# Side chains at the interface of a minibinder and an Actinoplanes SH3 protein

The starting design is a 78-residue minibinder with an N-terminal loop leading into its first helix. It has no reliably defined position on its target, an SH3 domain-containing protein from Actinoplanes. Binding was never measured, and every structure and outcome described here is a computational prediction.

Target sequence: MRARTGAALAAITLATGGLVATTASPAAASCSHAHSFLDGYIGFISGTDAALRVGPHHTGTACRIVDRAYYGDAAQYHCYTSGSTYNGWSTWTWVYVPSLNKSGWVNDALLYGRGAVEEC

Starting design: RKKRLKASFLKGLSPEDLNAVARIVLGRPVFFDLKTGELTPRPPDSDDYIEIKPADVDVDDAKDGAEALKAIRAAVKQ

Computed backbone of the complex, before any changes:
């Protein structure tokens, strides 16, 4: 008497490692971006605080923070470029912050007037 | 609406004085610390300070940052 064939069809899902060749653009992942003093205008940090970063990305490839500036600190705007999106802004300005004597990339959402007007 | 301030206007100022002039010209207050004699962008931790508002200072005729700074510091004594 062969009663009960539990045919457990074990569906072996092969995780075929489909190797998707992702061509990462160096510009999209880079924390090294050219800059020059093209805009001659001074503004200030308009957010509560702002990270100065070595590159214009806070996520994806989160570029290292050099220092932080705070609300009201003066910032000398040099030029802007595209980077990761923060608070709806994907443009970043290279600034010099006199109170820190340091420079770095700051997201334009954190800058008075949304940063530099000249693209790098 | 927003004012633009050129870096050349601020040439030769110390970091603290540059910040103070830039803030006043761009319509923001600065704070004179009565204990240190320094201008700061935020109130000092102590109560020994004077707030200097843009309306208290006439910088429109200043030819450079040094003249603007002089006007800002003169407002402390008023």
């Amino acid at each position: 008497m062969r009663a009960r064939t539990g045919a457990a069809l074990a569906a072996i899902t092969l995780a075929t490692g489909g190797l998707v060749a992702t061509t990462a653009s160096p510009a999209a992942a880079s924390c090294s971006h050219a800059h020059s003093f093209l805009d001659g205008y001074i503004g200030f940090i308009s957010g509560t605080d702002a990270a100065l970063r070595v590159g214009p990305h806070h996520t994806g490839t989160a570029c290292r923070i050099v220092d932080r500036a705070y609300y009201g600190d003066a910032a000398q705007y040099h030029c802007y470029t595209s980077g990761s999106t923060y608070n709806g802004w994907s443009t970043w300005t290279w600034v010099y912050v006199p109170s820190l004597n340091k420079s770095g990339w700051v997201n334009d959402a954190l800058l008075y007037g949304r940063g530099a007007v000249e693209e790098c | 609406r927003k004012k633009r301030l050129k870096a050349s206007f601020l040439k030769g100022l110390s970091p603290e004085d540059l910040n103070a002039v830039a803030r006043i010209v761009l319509g923001r207050p600065v704070f004179f610390d009565l204990k240190t004699g320094e201008l700061t962008p935020r109130p000092p931790d102590s109560d020994d300070y004077i707030e200097i508002k843009p309306a208290d200072v006439d910088v429109d005729d200043a030819k450079d940052g040094a003249e603007a700074l002089k006007a800002i510091r003169a407002a402390v004594k008023q």

Each variant is built from the best design so far and compared with it. Replacements are always in the binder, and target residues are identified as such.

## The first helix and the N-terminal loop

The first variant, A22I, is predicted to impair binding. It puts a larger, branched side chain into the first helix, but neither design settles on the target, so no contact can account for the difference.

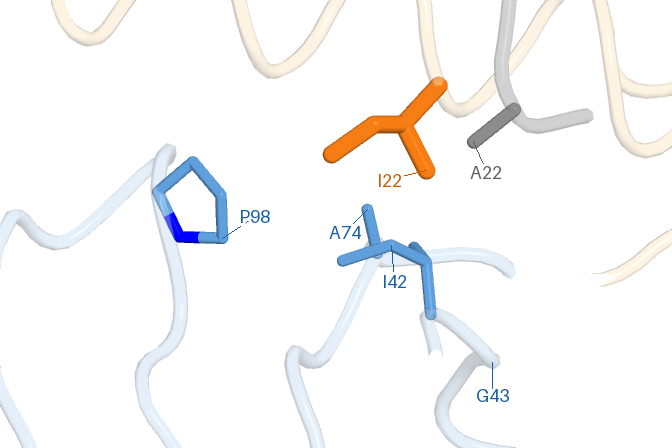
A22I near target I42, G43, A74 and P98, with the old side chain in gray, the new one in orange and target residues in blue. The close-ups each come from a single predicted structure, whose polar contacts are dashed; the text follows the consensus of the predictions, so the two can differ.

With R4K, predicted affinity decreases. Lysine keeps this loop position positively charged while giving up the guanidinium group. The binder's placement remains uncertain, leaving the cause open.

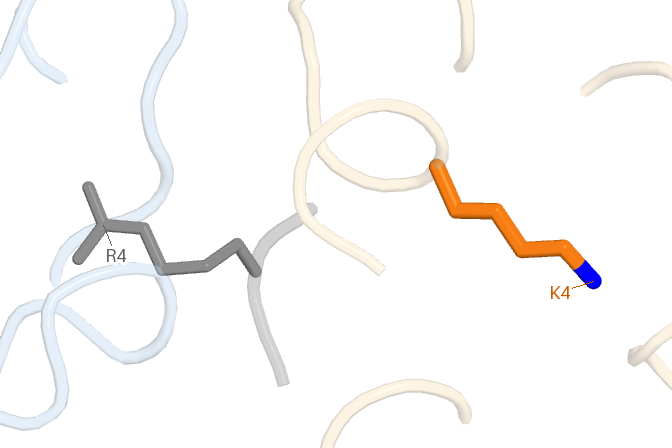
R4K, with no target residue close enough to be shown.

An aromatic ring at the same position, R4F, makes the design less likely to bind, by the model. Again there is no dependable interface to interpret, and the starting design is retained.

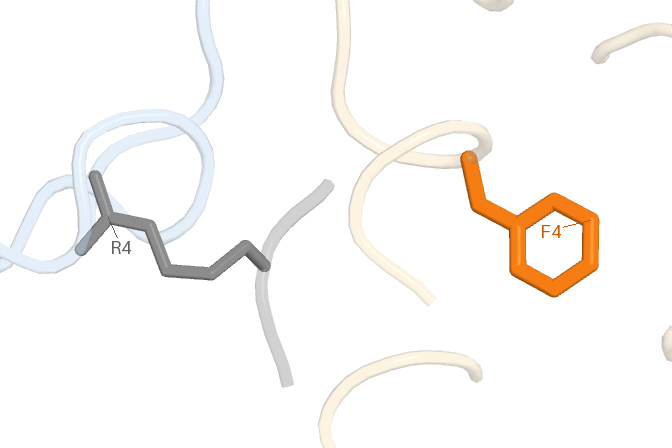
R4F, with no target residue within drawing range.

The next variant combines K6P, L18Q and L26Y, and the modelled interaction gets stronger. The binder now takes up a defined position. In the loop, P6 rests against target Y41, while in the helix Q18 meets target P98. Y26 lies against target I42, G43, F44 and Y112 and hydrogen-bonds to the backbone of I42.

Proline stiffens a loop and stacks well on aromatic rings, and tyrosine offers a hydroxyl group that leucine lacks. Either could help, but the gain cannot be assigned to any one replacement. All three are carried forward.

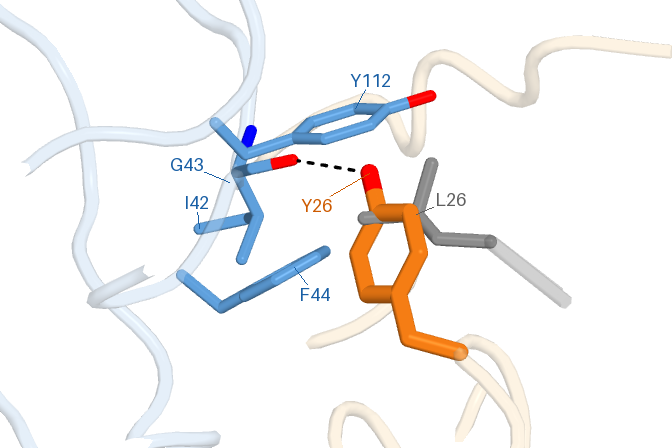
L26Y with target I42, G43, F44 and Y112.

## Along the helix and its flanking loops

P15A is predicted to diminish binding sharply. P15, early in the helix, lies against target P98, and with alanine the whole binder loses its defined placement. The proline ring may supply both a compact nonpolar contact and a backbone restraint suited to the start of a helix.

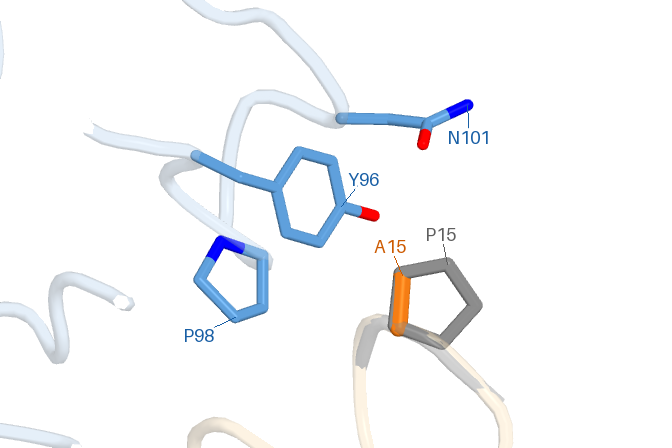
P15A with target Y96, P98 and N101.

When the helix instead receives R23A, predicted affinity increases greatly. R23 forms a salt bridge with target D73, touches target G72 and hydrogen-bonds to its backbone, whereas alanine makes no persistent contact. Binder N19 also loses contact with target S99, and Y26 with target G43.

In exchange, binder R4 reaches target V117, P15 reaches target S99, and P41, in a later loop, meets target G72. One interpretation is that the long arginine, despite its favorable-looking bonds, obstructs a better overall fit. R23A joins the best design so far.

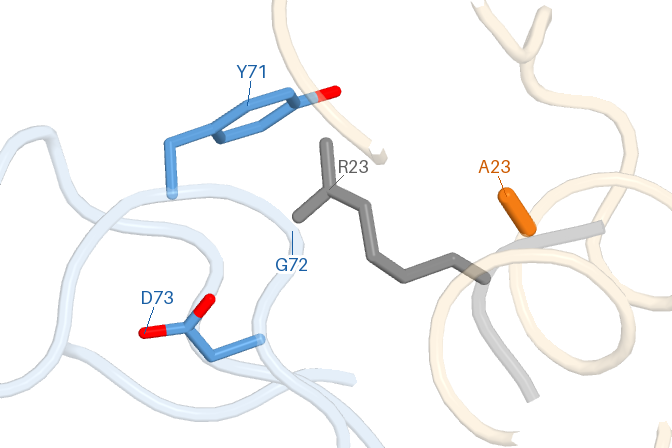
R23A with target Y71, G72 and D73.

K2A leaves predicted affinity essentially unchanged. Near the start of the chain, the lysine's contact with target G113 disappears, as does that between binder R4 and target V117. Neither seems to contribute much here, and K2 stays.

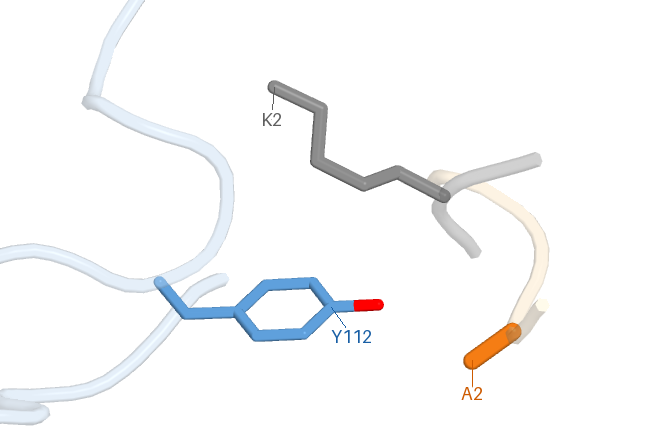
K2A near target Y112.

Back in the helix, A22Y makes the design far less likely to bind, by the model. A22 only grazes target I42 and A74, and the tyrosine variant has no settled position. Together with the earlier A22I result, this suggests that there is room here only for a small side chain.

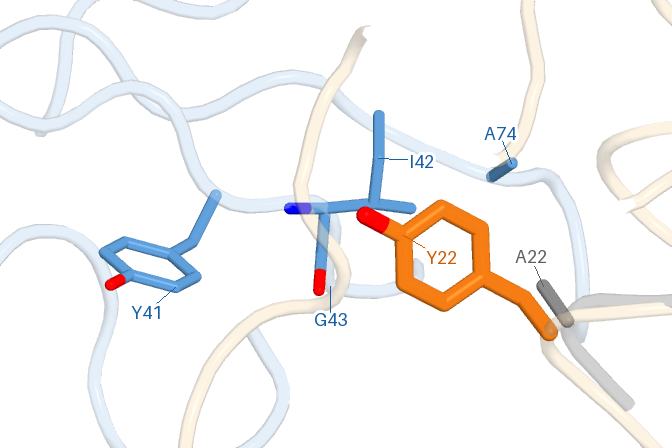
A22Y with target Y41, I42, G43 and A74.

Under the combination of K2H, P6G and N19K, the modelled interaction gets much weaker, and the binder's placement becomes uncertain. The replaced residues are K2, which touches target G113, P6, which rests on target Y41, and N19, which hydrogen-bonds to the backbone of target A74. Glycine could loosen the loop, and lysine is a poor mimic of a short amide, but their effects cannot be separated.

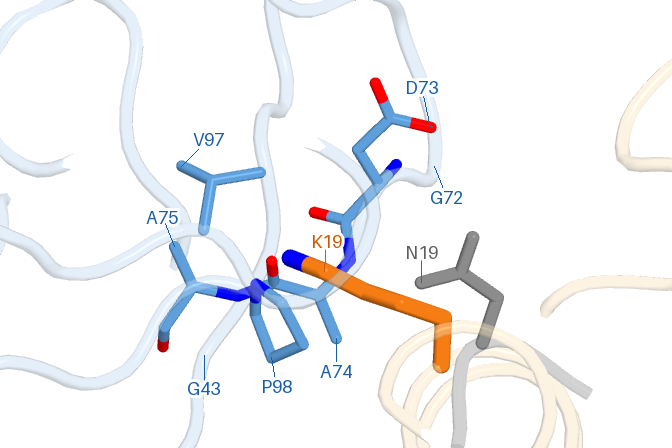
N19K with target G72, D73, A74 and P98 among the surrounding residues.

Making R4F, N19I and R28L together is predicted to impair binding severely. Once more, no clear binding position survives. In the best design so far, R4 forms a salt bridge with target D39 and lies against target Y41 and V117, N19 bonds to target A74, and R28, just beyond the helix, rests on target F44 and Y71. The new hydrophobic side chains can form neither salt bridges nor hydrogen bonds, though which loss matters most is unresolved.

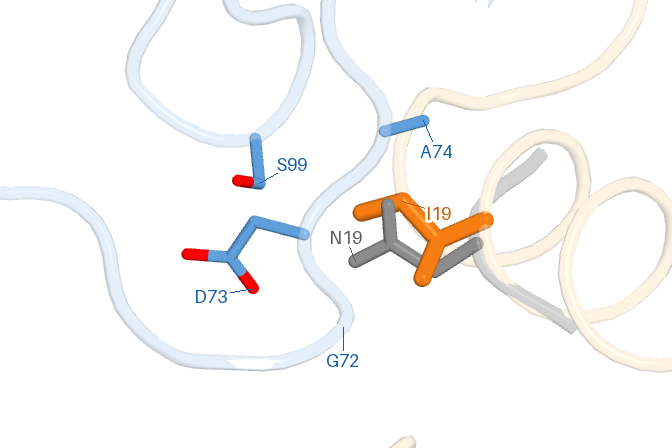
N19I with target G72, D73, A74 and S99.

R28Q on its own causes a large decrease in predicted affinity. Glutamine still touches target F44 and replaces the arginine's nonpolar contact with target Y71 by a hydrogen bond, while binder N19 gains a contact with target D73. These additions evidently do not compensate. Arginine's length and flat, positively charged tip may suit the two aromatic rings better than a neutral amide does.

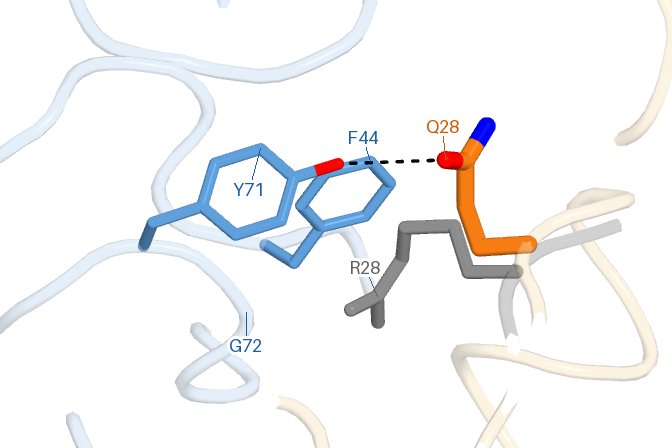
R28Q with target F44, Y71 and G72.

## Around the target strand containing I42

In the N-terminal loop, L5M is predicted to boost binding. Both leucine and methionine allow a main-chain hydrogen bond with target I42, but methionine also lays its side chain against that residue. The backbone of binder K3 gains a hydrogen bond to target Y112 as well. The longer, unbranched side chain probably reaches nonpolar surface that leucine misses, helping to seat the loop. This variant becomes the best design so far.

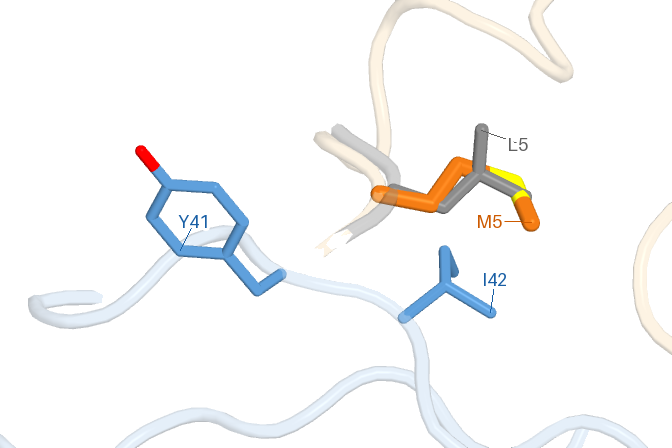
L5M with target Y41 and I42.

With N19Q in the helix, the design is much less likely to bind, by the model. Glutamine keeps the hydrogen bond to the backbone of target A74 and adds contact with that residue, while binder P15 loses touch with target S99. The contacts alone hardly explain so large an effect, although the extra methylene may push the helix slightly out of place. The variants containing K19 and I19 are consistent with a preference for asparagine, but both carry other replacements.

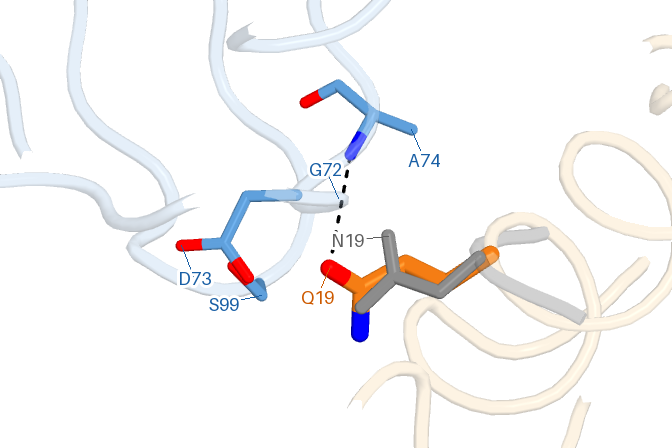
N19Q with target G72, D73, A74 and S99.

The modelled interaction gets far weaker with Y26G, and the binder no longer holds a definite position. Glycine removes the ring that sits among target I42, F44 and Y112, along with the hydrogen bond to the I42 backbone. This supports an anchoring role for Y26, although glycine may also destabilize the helix.

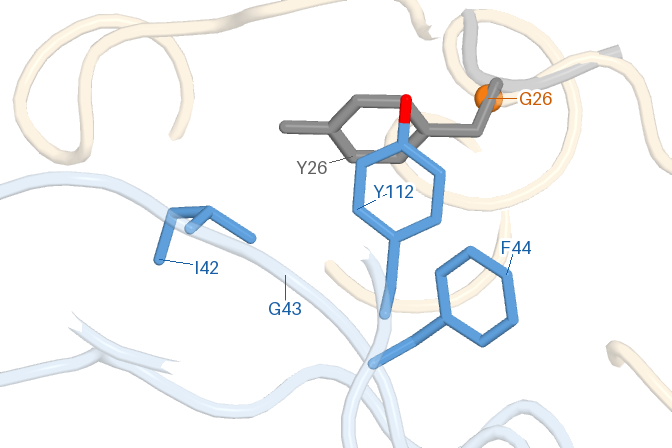
Y26G with target I42, G43, F44 and Y112.

## The N-terminal loop and the helix near target P98

R4Q is predicted to impair binding. Glutamine stays against target Y41 but loses the salt bridge to target D39 and the contact with target V117. The bond from binder K3 to target Y112 and the side-chain contact of M5 with target I42 also vanish. Arginine therefore seems to position the surrounding loop. Since lysine also lowers predicted affinity in the starting design, reach and shape may matter alongside charge.

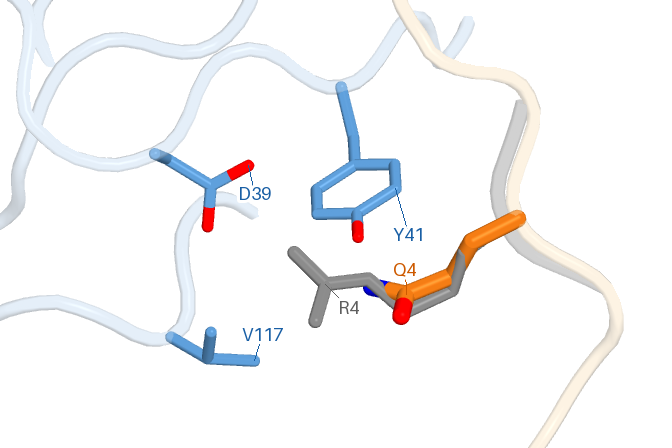
R4Q with target D39, Y41 and V117.

For R1P, R4K and Q18L together, predicted affinity decreases steeply. Position 1 has no lasting target contact in either form. K4 touches target Y41 but, despite its charge, makes no salt bridge with target D39 and misses target V117. L18 keeps the contact with target P98 and adds one with target A74.

Elsewhere, binder K3 loses its bond to target Y112, A7 parts from target Q76, and Y26 no longer presses against target I42. The changes at position 4 resemble those of R4Q, which makes R4K a plausible contributor, but this variant does not isolate it.

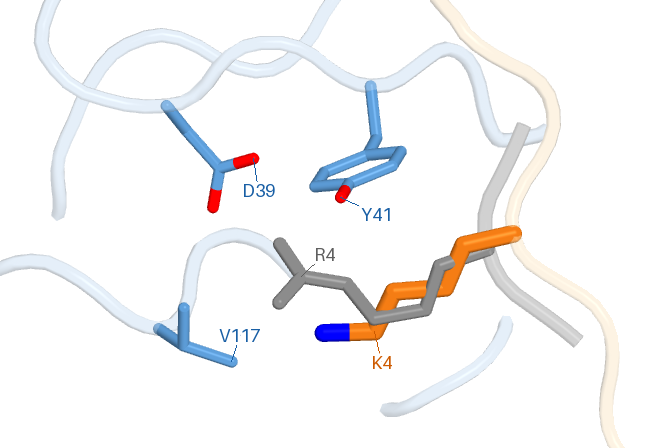
R4K with target D39, Y41 and V117.

## The assembled interface

The best design overall carries L5M, K6P, L18Q, R23A and L26Y. It is predicted to bind far more strongly than the starting design, and its interface is modelled with confidence.

Final design: RKKRMPASFLKGLSPEDQNAVAAIVYGRPVFFDLKTGELTPRPPDSDDYIEIKPADVDVDDAKDGAEALKAIRAAVKQ

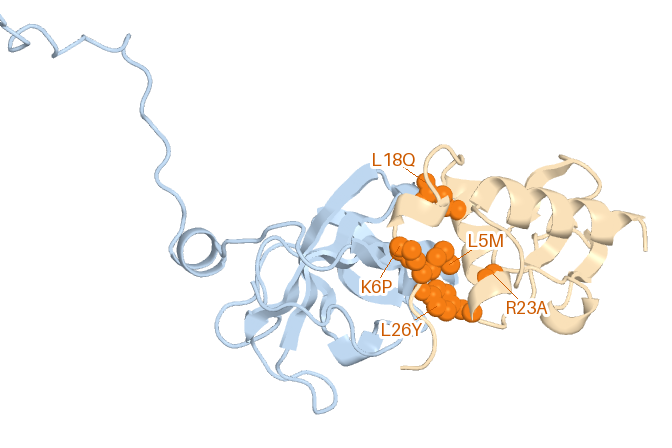
The final complex, with the target in pale blue, the binder in pale orange and side chains that differ from the start as orange spheres.

The predictions favor a binder that runs an extended loop along the target strand from G40 to I42. Binder M5 and A7 form main-chain hydrogen bonds with target I42 and G40, respectively, and M5, A7 and L10 cover I42 with nonpolar side chains. Flexible methionine is preferred to leucine at position 5. Arginine at position 4 pairs with target D39 and, together with P6, lies against target Y41.

In the helix, the model favors proline at 15 against target P98 and S99, a short amide at 19 for the backbone of target A74, and tyrosine at 26 among target I42, F44 and Y112. Q18 also meets target P98, though its separate contribution is unknown. Beyond the helix, arginine at 28 suits target F44 and Y71. Binder R42, never varied, bonds to the backbone of target Y71 and supplies a salt bridge to target D73.

The predictions argue against bulk at position 22, a longer side chain at 19, and replacing the arginines at 4 and 28 or the rings at 15 and 26. At position 23 they favor alanine over arginine, even at the cost of a salt bridge, apparently because the rest of the binder then fits the target better.